The starting design is an antibody Fv that sits against a largely helical face of the Archaeoglobus UPF0235 protein AFULGI_00023410, using loops from both variable domains.

Starting design: VH: EVQLVQSGAEVKKPGESLKISCKGSGYTSRIYLIGWVRQMPGKGLEWMGDILLIFSIVYYSEKFKVQVTISADKSISTAYLQWSSLKASDTAMYYCARVVDFAPQYYAYWGQGTLVTVSS VL: DIVMTQTPLSLSVTPGQPASISCRSSQSIVDSNGFSVLHWYLQKPGQSPQLLIYEASNRYEGVPDRFSGSGSGTDFTLKISRVEAEDVGVYYCMQYLNLTRTFGQGTKVEIK

Target: MAKVEDAVREAKDGALISVHVSPGSKEVSFSYDEWRRAVEVRIRSPAKEGKANRELLGIFRQIFGEVELVSGEKSRSKVLKVKGSKEEAVEKLRGLIEGR

Predicted starting complex, target first:
Amino acid sequence: MAKVEDAVREAKDGALISVHVSPGSKEVSFSYDEWRRAVEVRIRSPAKEGKANRELLGIFRQIFGEVELVSGEKSRSKVLKVKGSKEEAVEKLRGLIEGR
Amino acid sequence: EVQLVQSGAEVKKPGESLKISCKGSGYTSRIYLIGWVRQMPGKGLEWMGDILLIFSIVYYSEKFKVQVTISADKSISTAYLQWSSLKASDTAMYYCARVVDFAPQYYAYWGQGTLVTVSS
Amino acid sequence: DIVMTQTPLSLSVTPGQPASISCRSSQSIVDSNGFSVLHWYLQKPGQSPQLLIYEASNRYEGVPDRFSGSGSGTDFTLKISRVEAEDVGVYYCMQYLNLTRTFGQGTKVEIK
């Protein structure tokens, strides 16, 4: 049984979140991708580079404050660094995924 | 359809406390920002702050962060703007507004405004 | 704080004529992906503000195509190709960089 905790790693000044982006969706939504051990984020922007990244980062900035795209600029599989502890990030992600 | 309904006009005296509300409905997503904007009589719009309702995370304008408290009750989809001690200079129209989804991050839905009058 | 400065502060236009409003930021408002986070609002007399243009140049749904936005970085322009009576009101630019927002002072547009 995969858990959202497996998508999050502790870092010195924050937490690292593994994300898989699904562009071109009708609505923004969050789920857990057990196979990738990543948070799946459906976004409305098309797959065009730049627009999808901007929407994703904007969503995470609203939730976590500061956010940095650490890897995956041209990939649907991305790593984001956020402020706060791993435990805080997991709690928020769980709320987004389960509160659906 | 998204709607934001604000509490009614208020007439207060200096030193009194006040809490005004902004109730939202018609949302397709639970993850949204509600902002508060002040407009003094005959003046422009001034951003006061945003609140992310699901987690009650508040982003204040530096000007207003020590003057007001922004809060929410997510169980009834309501944001609040609160003063502990009103001043005559707080006389203004106060709007709430909502971001259209997460991005682009702009206000598209606005409440009708709450007129607050503070006079001796 | 990022200061947004609008010019002119007041504009009187003959119906059917063009109008142009400038908005300048005290620093670049380009996000990490290269988008200008600059939005334009209209507040008609006695009404709440309404969105016209988002991200410098994109018309919001239902906004007539006589409205157009341009610019990037620190200098932005809203143009109305042919001003109509329903366009009277106060126009505001607003930036949203770094989780804070700043409005310009507003530009009052009137019909003469």

All structures and binding changes described here are computational predictions, not experimental observations. Binder residues are labelled VH or VL, and unlabelled residues belong to the target. Numbering runs sequentially along each chain.

At the outset, VH L33 and VH L52 rest on the helical residues Q62 and I63, and VH Y59 hydrogen-bonds to the Q62 backbone. VH F55 lies against K92 and L96 on another helix. VH I31 meets F30, VH F102 meets V28, and VH D101 forms a salt bridge with R44. VL F35 leans on R54, VL E55 pairs with that arginine's charge, and VL L99 touches G65.

The first mutant, VH F55Y, adds a hydroxyl to the CDR-H2 ring beside K92 and L96. With this mutation, affinity is predicted to stay put, so the starting design remains the current lead. The tyrosine keeps both contacts and hydrogen-bonds to the K92 backbone. The new bond may only repay the cost of taking the hydroxyl out of water.

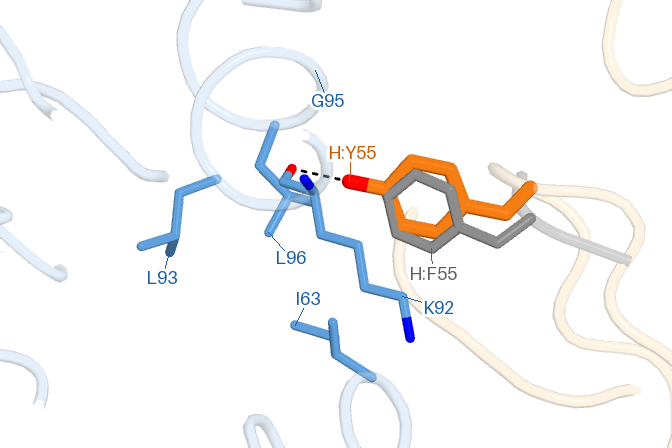
VH F55Y is shown near K92, G95 and L96, with the old side chain gray, the new one orange and target residues blue. Dashes in these pictures mark polar contacts in a single prediction; the discussion ignores those that don't recur across predictions.

VL V30E places an acid at a CDR-L1 position that has no persistent contact with the target. This mutant is computed to bind about as tightly as the current lead and is not kept. The glutamate finds no partner either, which probably explains the indifference.

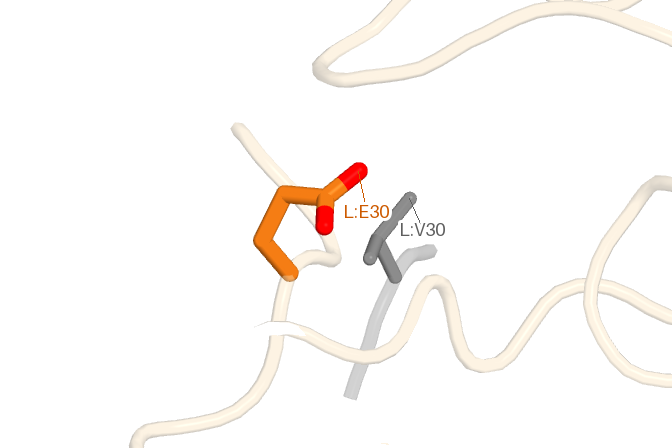
VL V30E is shown with no target residue near enough to draw.

VH Q105S shortens a CDR-H3 glutamine that has no stable hold on the target in this design. Its modelled influence on binding is neutral, and the glutamine stays. Serine also fails to engage the target, while VH L52 loses contact with I63 at no evident cost.

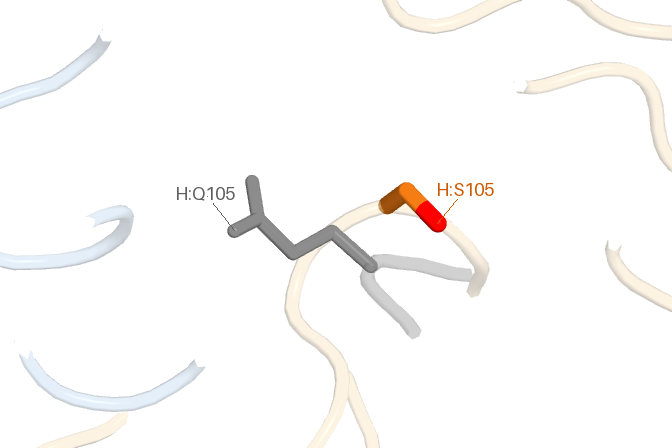
VH Q105S is shown with the old binder laid onto the new pose and no target residue within drawing range.

VL N33F puts an aromatic ring in place of a CDR-L1 asparagine that only grazes L57. Predicted binding improves greatly, and the mutant becomes the current lead. The phenylalanine lies across N53, R54 and L57, probably burying the leucine and the hydrocarbon part of the arginine better than a small amide can. Elsewhere, VH T28 gains a hydrogen bond to E27, VH R30 gains one to the G95 backbone, and VH A103 settles against R54, although VL L99 leaves G65.

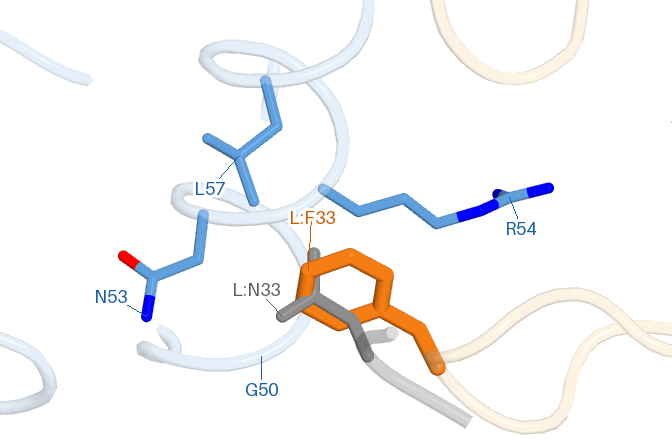
VL N33F is shown beside G50, N53, R54 and L57.

The next mutant combines VH L52D, VH D101E and VL Y96L. The original residues respectively touch I63, form a salt bridge with R44 and hydrogen-bond to Q62. The combination is dropped, as it is predicted to bind far worse. No reliable pose emerges, so new contacts cannot be assigned. A charge beside nonpolar I63 and the removal of a bonding hydroxyl are plausible costs, but the three effects cannot be separated.

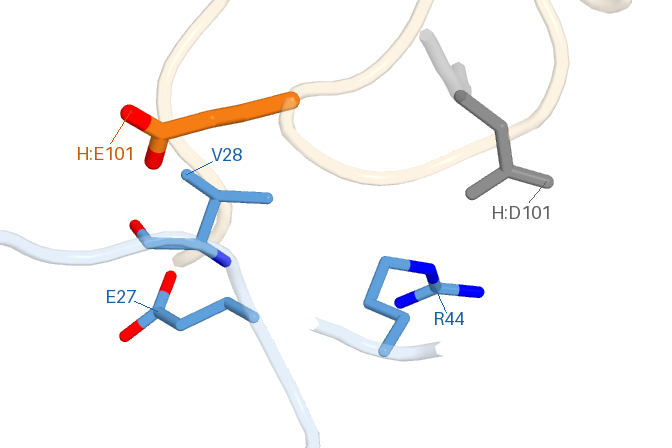
VH D101E is shown near E27, V28 and R44, with the mutant laid onto the earlier design's pose.

VH L52I, VL F33Y and VL F35D are also made together. In the current lead, VH L52 meets I63, VL F33 covers N53, R54 and L57, and VL F35 touches K51 and R54. With these mutations in place, the binder is expected to fall far short of the current lead, and none is kept. Its placement on the target is again uncertain. Making two neighbouring CDR-L1 residues more polar may spoil the packing around R54, though the altered branching at VH 52 could also contribute.

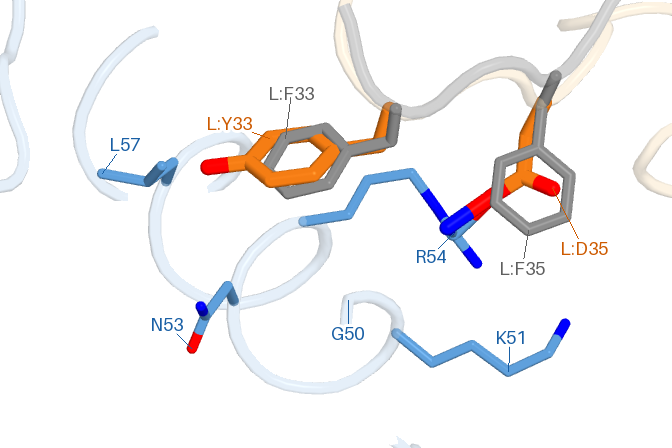
VL F33Y and VL F35D are shown with K51, N53, R54 and L57.

VH F55W enlarges the ring that now touches I63, K92 and L96. Affinity is predicted to decrease sharply, and the mutant is set aside. Tryptophan retains only K92, suggesting that it is too bulky for a site that accepts phenylalanine or tyrosine. CDR-H3 also rearranges: VH D101 exchanges its R44 salt bridge for a backbone hydrogen bond, VH F102 trades Q62 for V28, and VH A103 leaves R54.

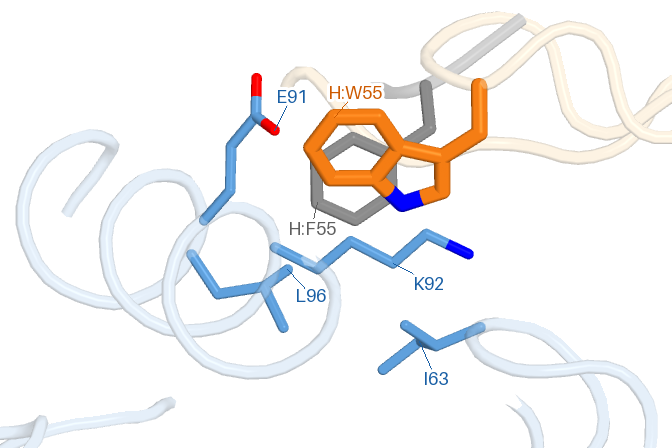
VH F55W is shown among I63, E91, K92 and L96.

VL F33T substitutes a small, branched side chain for the ring spanning N53, R54 and L57. This mutant is computed to bind much less tightly than the current lead, so phenylalanine stays. Threonine reaches only L57, and the pose shifts. New contacts, including VH I31 with I63, accompany the loss of others, including VH F102 with I59 and Q62. Since asparagine and threonine both fare poorly here, the patch seems to need a broad nonpolar surface.

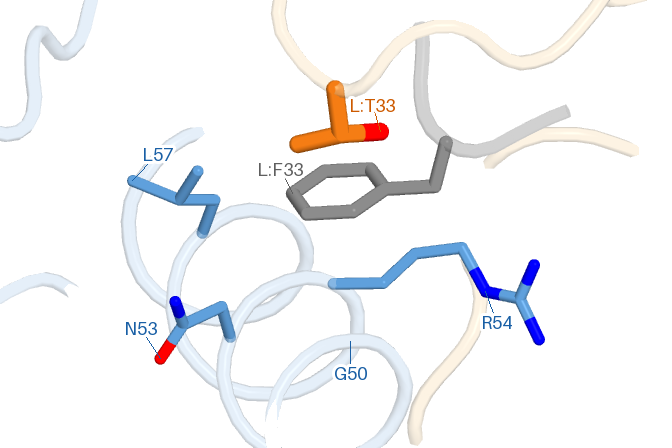
VL F33T is shown beside G50, N53, R54 and L57.

VH D101A, VH F102K and VH A103K alter consecutive CDR-H3 residues. The aspartate pairs with R44, the phenylalanine rests on I59 and Q62, and the alanine adjoins R54 and E55. Together the mutations strongly disfavor modelled binding and are discarded. VH K102 touches R44 and E55, but the other two positions lose steady contact, and the bond from VL Y96 to Q62 disappears. Added positive charge near two target arginines and lost aromatic packing are both likely liabilities, though neither is isolated.

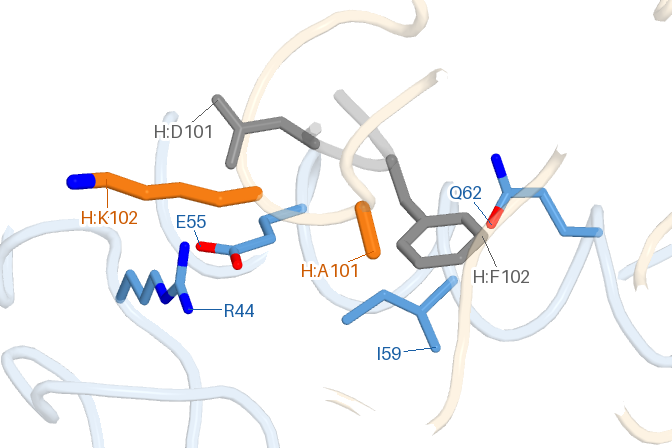
VH F102K and VH D101A are shown near R44, E55, I59 and Q62, with the old binder laid onto the new pose.

VH P104A replaces a CDR-H3 proline that just brushes R54. Predicted binding improves, making this the current lead. Alanine has equally little contact with R54, so direct packing does not explain the gain. Removing the proline's backbone constraint may let the loop settle differently. VH V100 now meets R44, VH S29 bonds to the V28 backbone, and VH R30 rests on L96 while giving up bonds to the G95 and G99 backbones. The salt bridge between VH D101 and R44 is lost too, so it appears dispensable here.

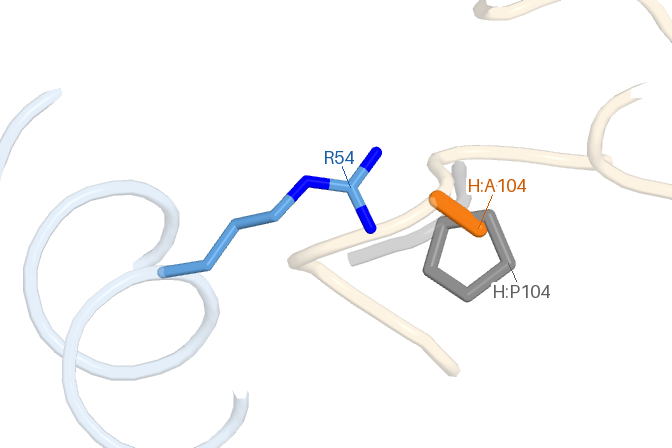
VH P104A is shown next to R54.

VL F35V trims the CDR-L1 side chain lying against K51 and R54. The prediction is no gain and no loss, and the current lead is unchanged. Valine lets go of K51 but keeps R54, suggesting that a full ring is unnecessary at this position.

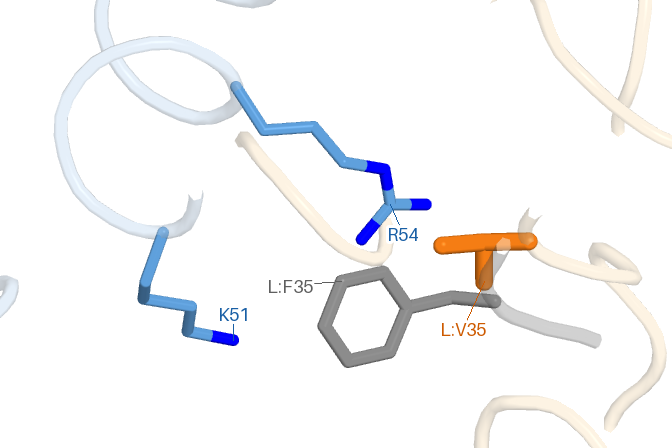
VL F35V is shown with K51 and R54.

VH L33F enlarges the CDR-H1 residue resting on Q62. With it in place, the binder is predicted to underperform the current lead by a wide margin, so leucine is retained. The ring still touches Q62, but VH R30 loses its packing against L96 and VL N98 loses a hydrogen bond to R61. The extra bulk may disturb the seating of both domains.

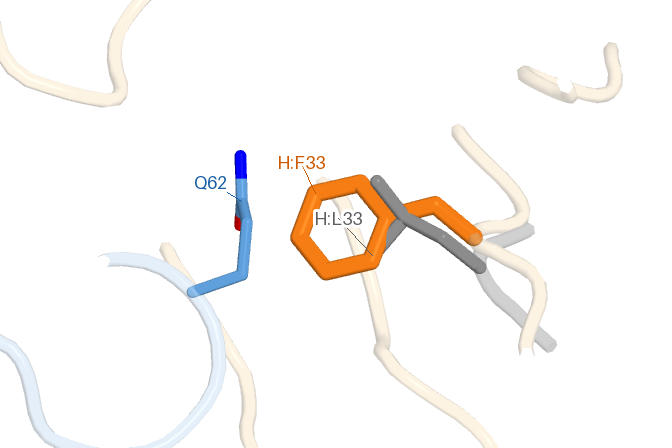
VH L33F is shown against Q62.

Another mutant joins VH F55L, VH A108D and VL F35V. Beforehand, VH F55 touches I63, K92 and L96, VH A108 in CDR-H3 has no lasting target contact, and VL F35 touches K51 and R54. Affinity is expected to increase, and all three mutations pass into the current lead. VH L55 fits along K92, G95 and L96, VL V35 keeps R54, and VH D108 remains unengaged. VH R30 moves from L96 to R100, and VH I31 meets V28 as VH S29 loses its bond there. Because VL F35V is neutral alone, the gain may come from a better leucine fit, an indirect effect of the aspartate, or the combination.

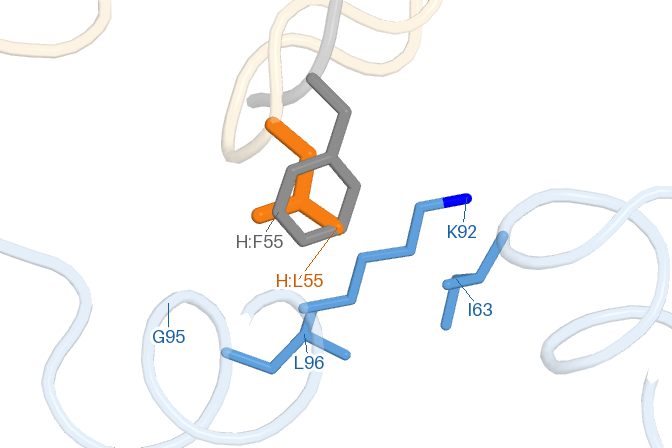
VH F55L is shown among I63, K92, G95 and L96.

VL L99I moves the branch point of a CDR-L3 side chain that now contacts R61, Q62 and G65. The mutant is computed to bind about as well as the current lead and is not adopted. Isoleucine keeps only R61, while VH Y59 gains a bond to the R61 backbone and VH R30 releases R100. These changes may roughly cancel.

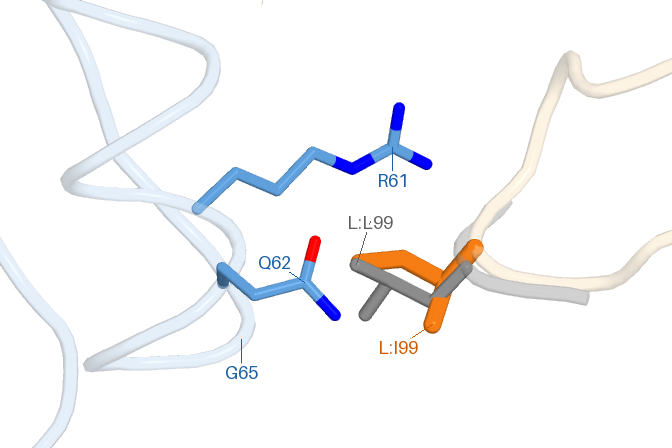
VL L99I is shown near R61, Q62 and G65.

VL Y96H exchanges the CDR-L3 tyrosine bonded to Q62 for a shorter polar ring. The modelled effect on binding is neutral, and tyrosine stays. Histidine makes no consistent target contact, which implies that this hydrogen bond contributes little net stability.

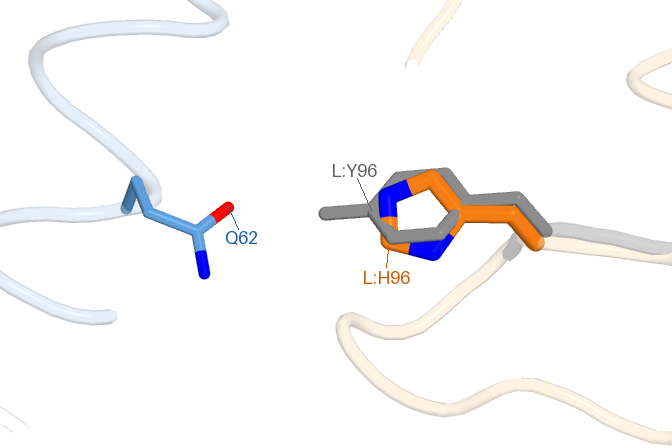
VL Y96H is shown beside Q62.

VL N98G removes the side chain of a CDR-L3 residue that hydrogen-bonds to R61. Predicted binding is essentially unaffected, and the mutation is not carried forward. Glycine only skims R61. Water may readily replace the lost bonding partner.

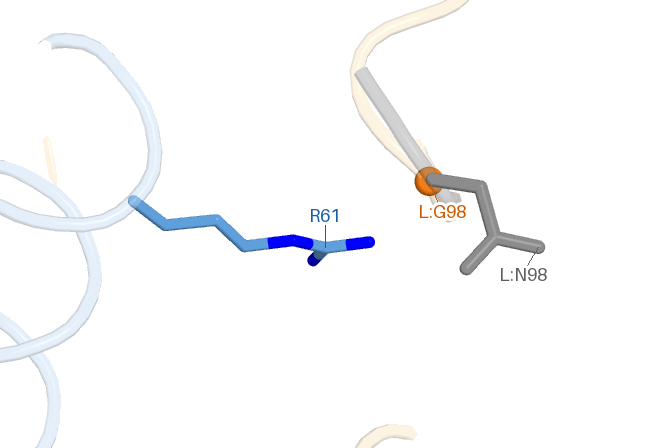
VL N98G is shown next to R61.

VH Y59W widens the CDR-H2 ring that lies on Q62 and bonds to its backbone. The computed result is neither gain nor loss, so the current lead stands. Tryptophan preserves both interactions and reaches G65, while VH I57 picks up K92. There seems to be room for the larger ring, but the added contacts bring no apparent benefit.

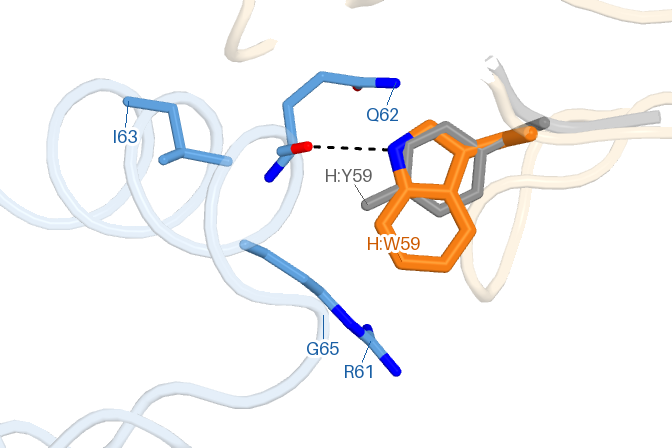
VH Y59W is shown with R61, Q62, I63 and G65.

VH Q105H replaces the CDR-H3 glutamine, which in the current lead hydrogen-bonds to Q62. With histidine in place, the binder is predicted to match the current lead, and glutamine is kept. Histidine maintains the bond and also touches G58, so it probably serves as an equivalent polar partner.

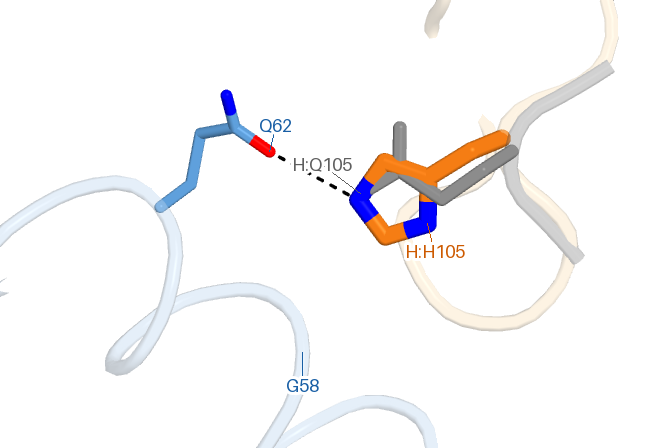
VH Q105H is shown near G58 and Q62.

The best design overall carries VH F55L, VH P104A, VH A108D, VL N33F and VL F35V. It has a confidently modelled interface and is predicted to bind far better than the starting design.

Final design: VH: EVQLVQSGAEVKKPGESLKISCKGSGYTSRIYLIGWVRQMPGKGLEWMGDILLILSIVYYSEKFKVQVTISADKSISTAYLQWSSLKASDTAMYYCARVVDFAAQYYDYWGQGTLVTVSS VL: DIVMTQTPLSLSVTPGQPASISCRSSQSIVDSFGVSVLHWYLQKPGQSPQLLIYEASNRYEGVPDRFSGSGSGTDFTLKISRVEAEDVGVYYCMQYLNLTRTFGQGTKVEIK

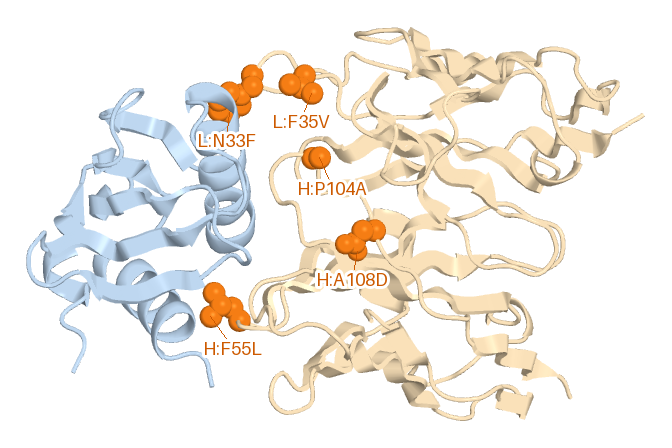
The whole final complex is shown with the target pale blue, the binder pale orange and the side chains that differ from the start as orange spheres.

For this target, the predictions most clearly favor phenylalanine at VL 33, covering the helical patch of N53, R54 and L57. Around it, VL D31 and VL E55 pair with R54, and valine suffices at VL 35. Farther along the helix, the favored design places nonpolar VH L33, VH L52 and VH F102 against I59, Q62 and I63, although the latter two are varied only in combinations. At VH 55, leucine or a single aromatic ring suits K92 and L96, and at VH 104 alanine is preferred to proline. The hydrogen bonds from VL Y96 and VL N98 appear individually expendable, and VH 59, VH 105 and VL 99 tolerate the substitutions tried. The predictions argue against small polar residues at VL 33, phenylalanine at VH 33 and tryptophan at VH 55. Less certainly, they also argue against acids in the packing sites at VH 52 and VL 35, and against lysines in CDR-H3 near R44 and R54.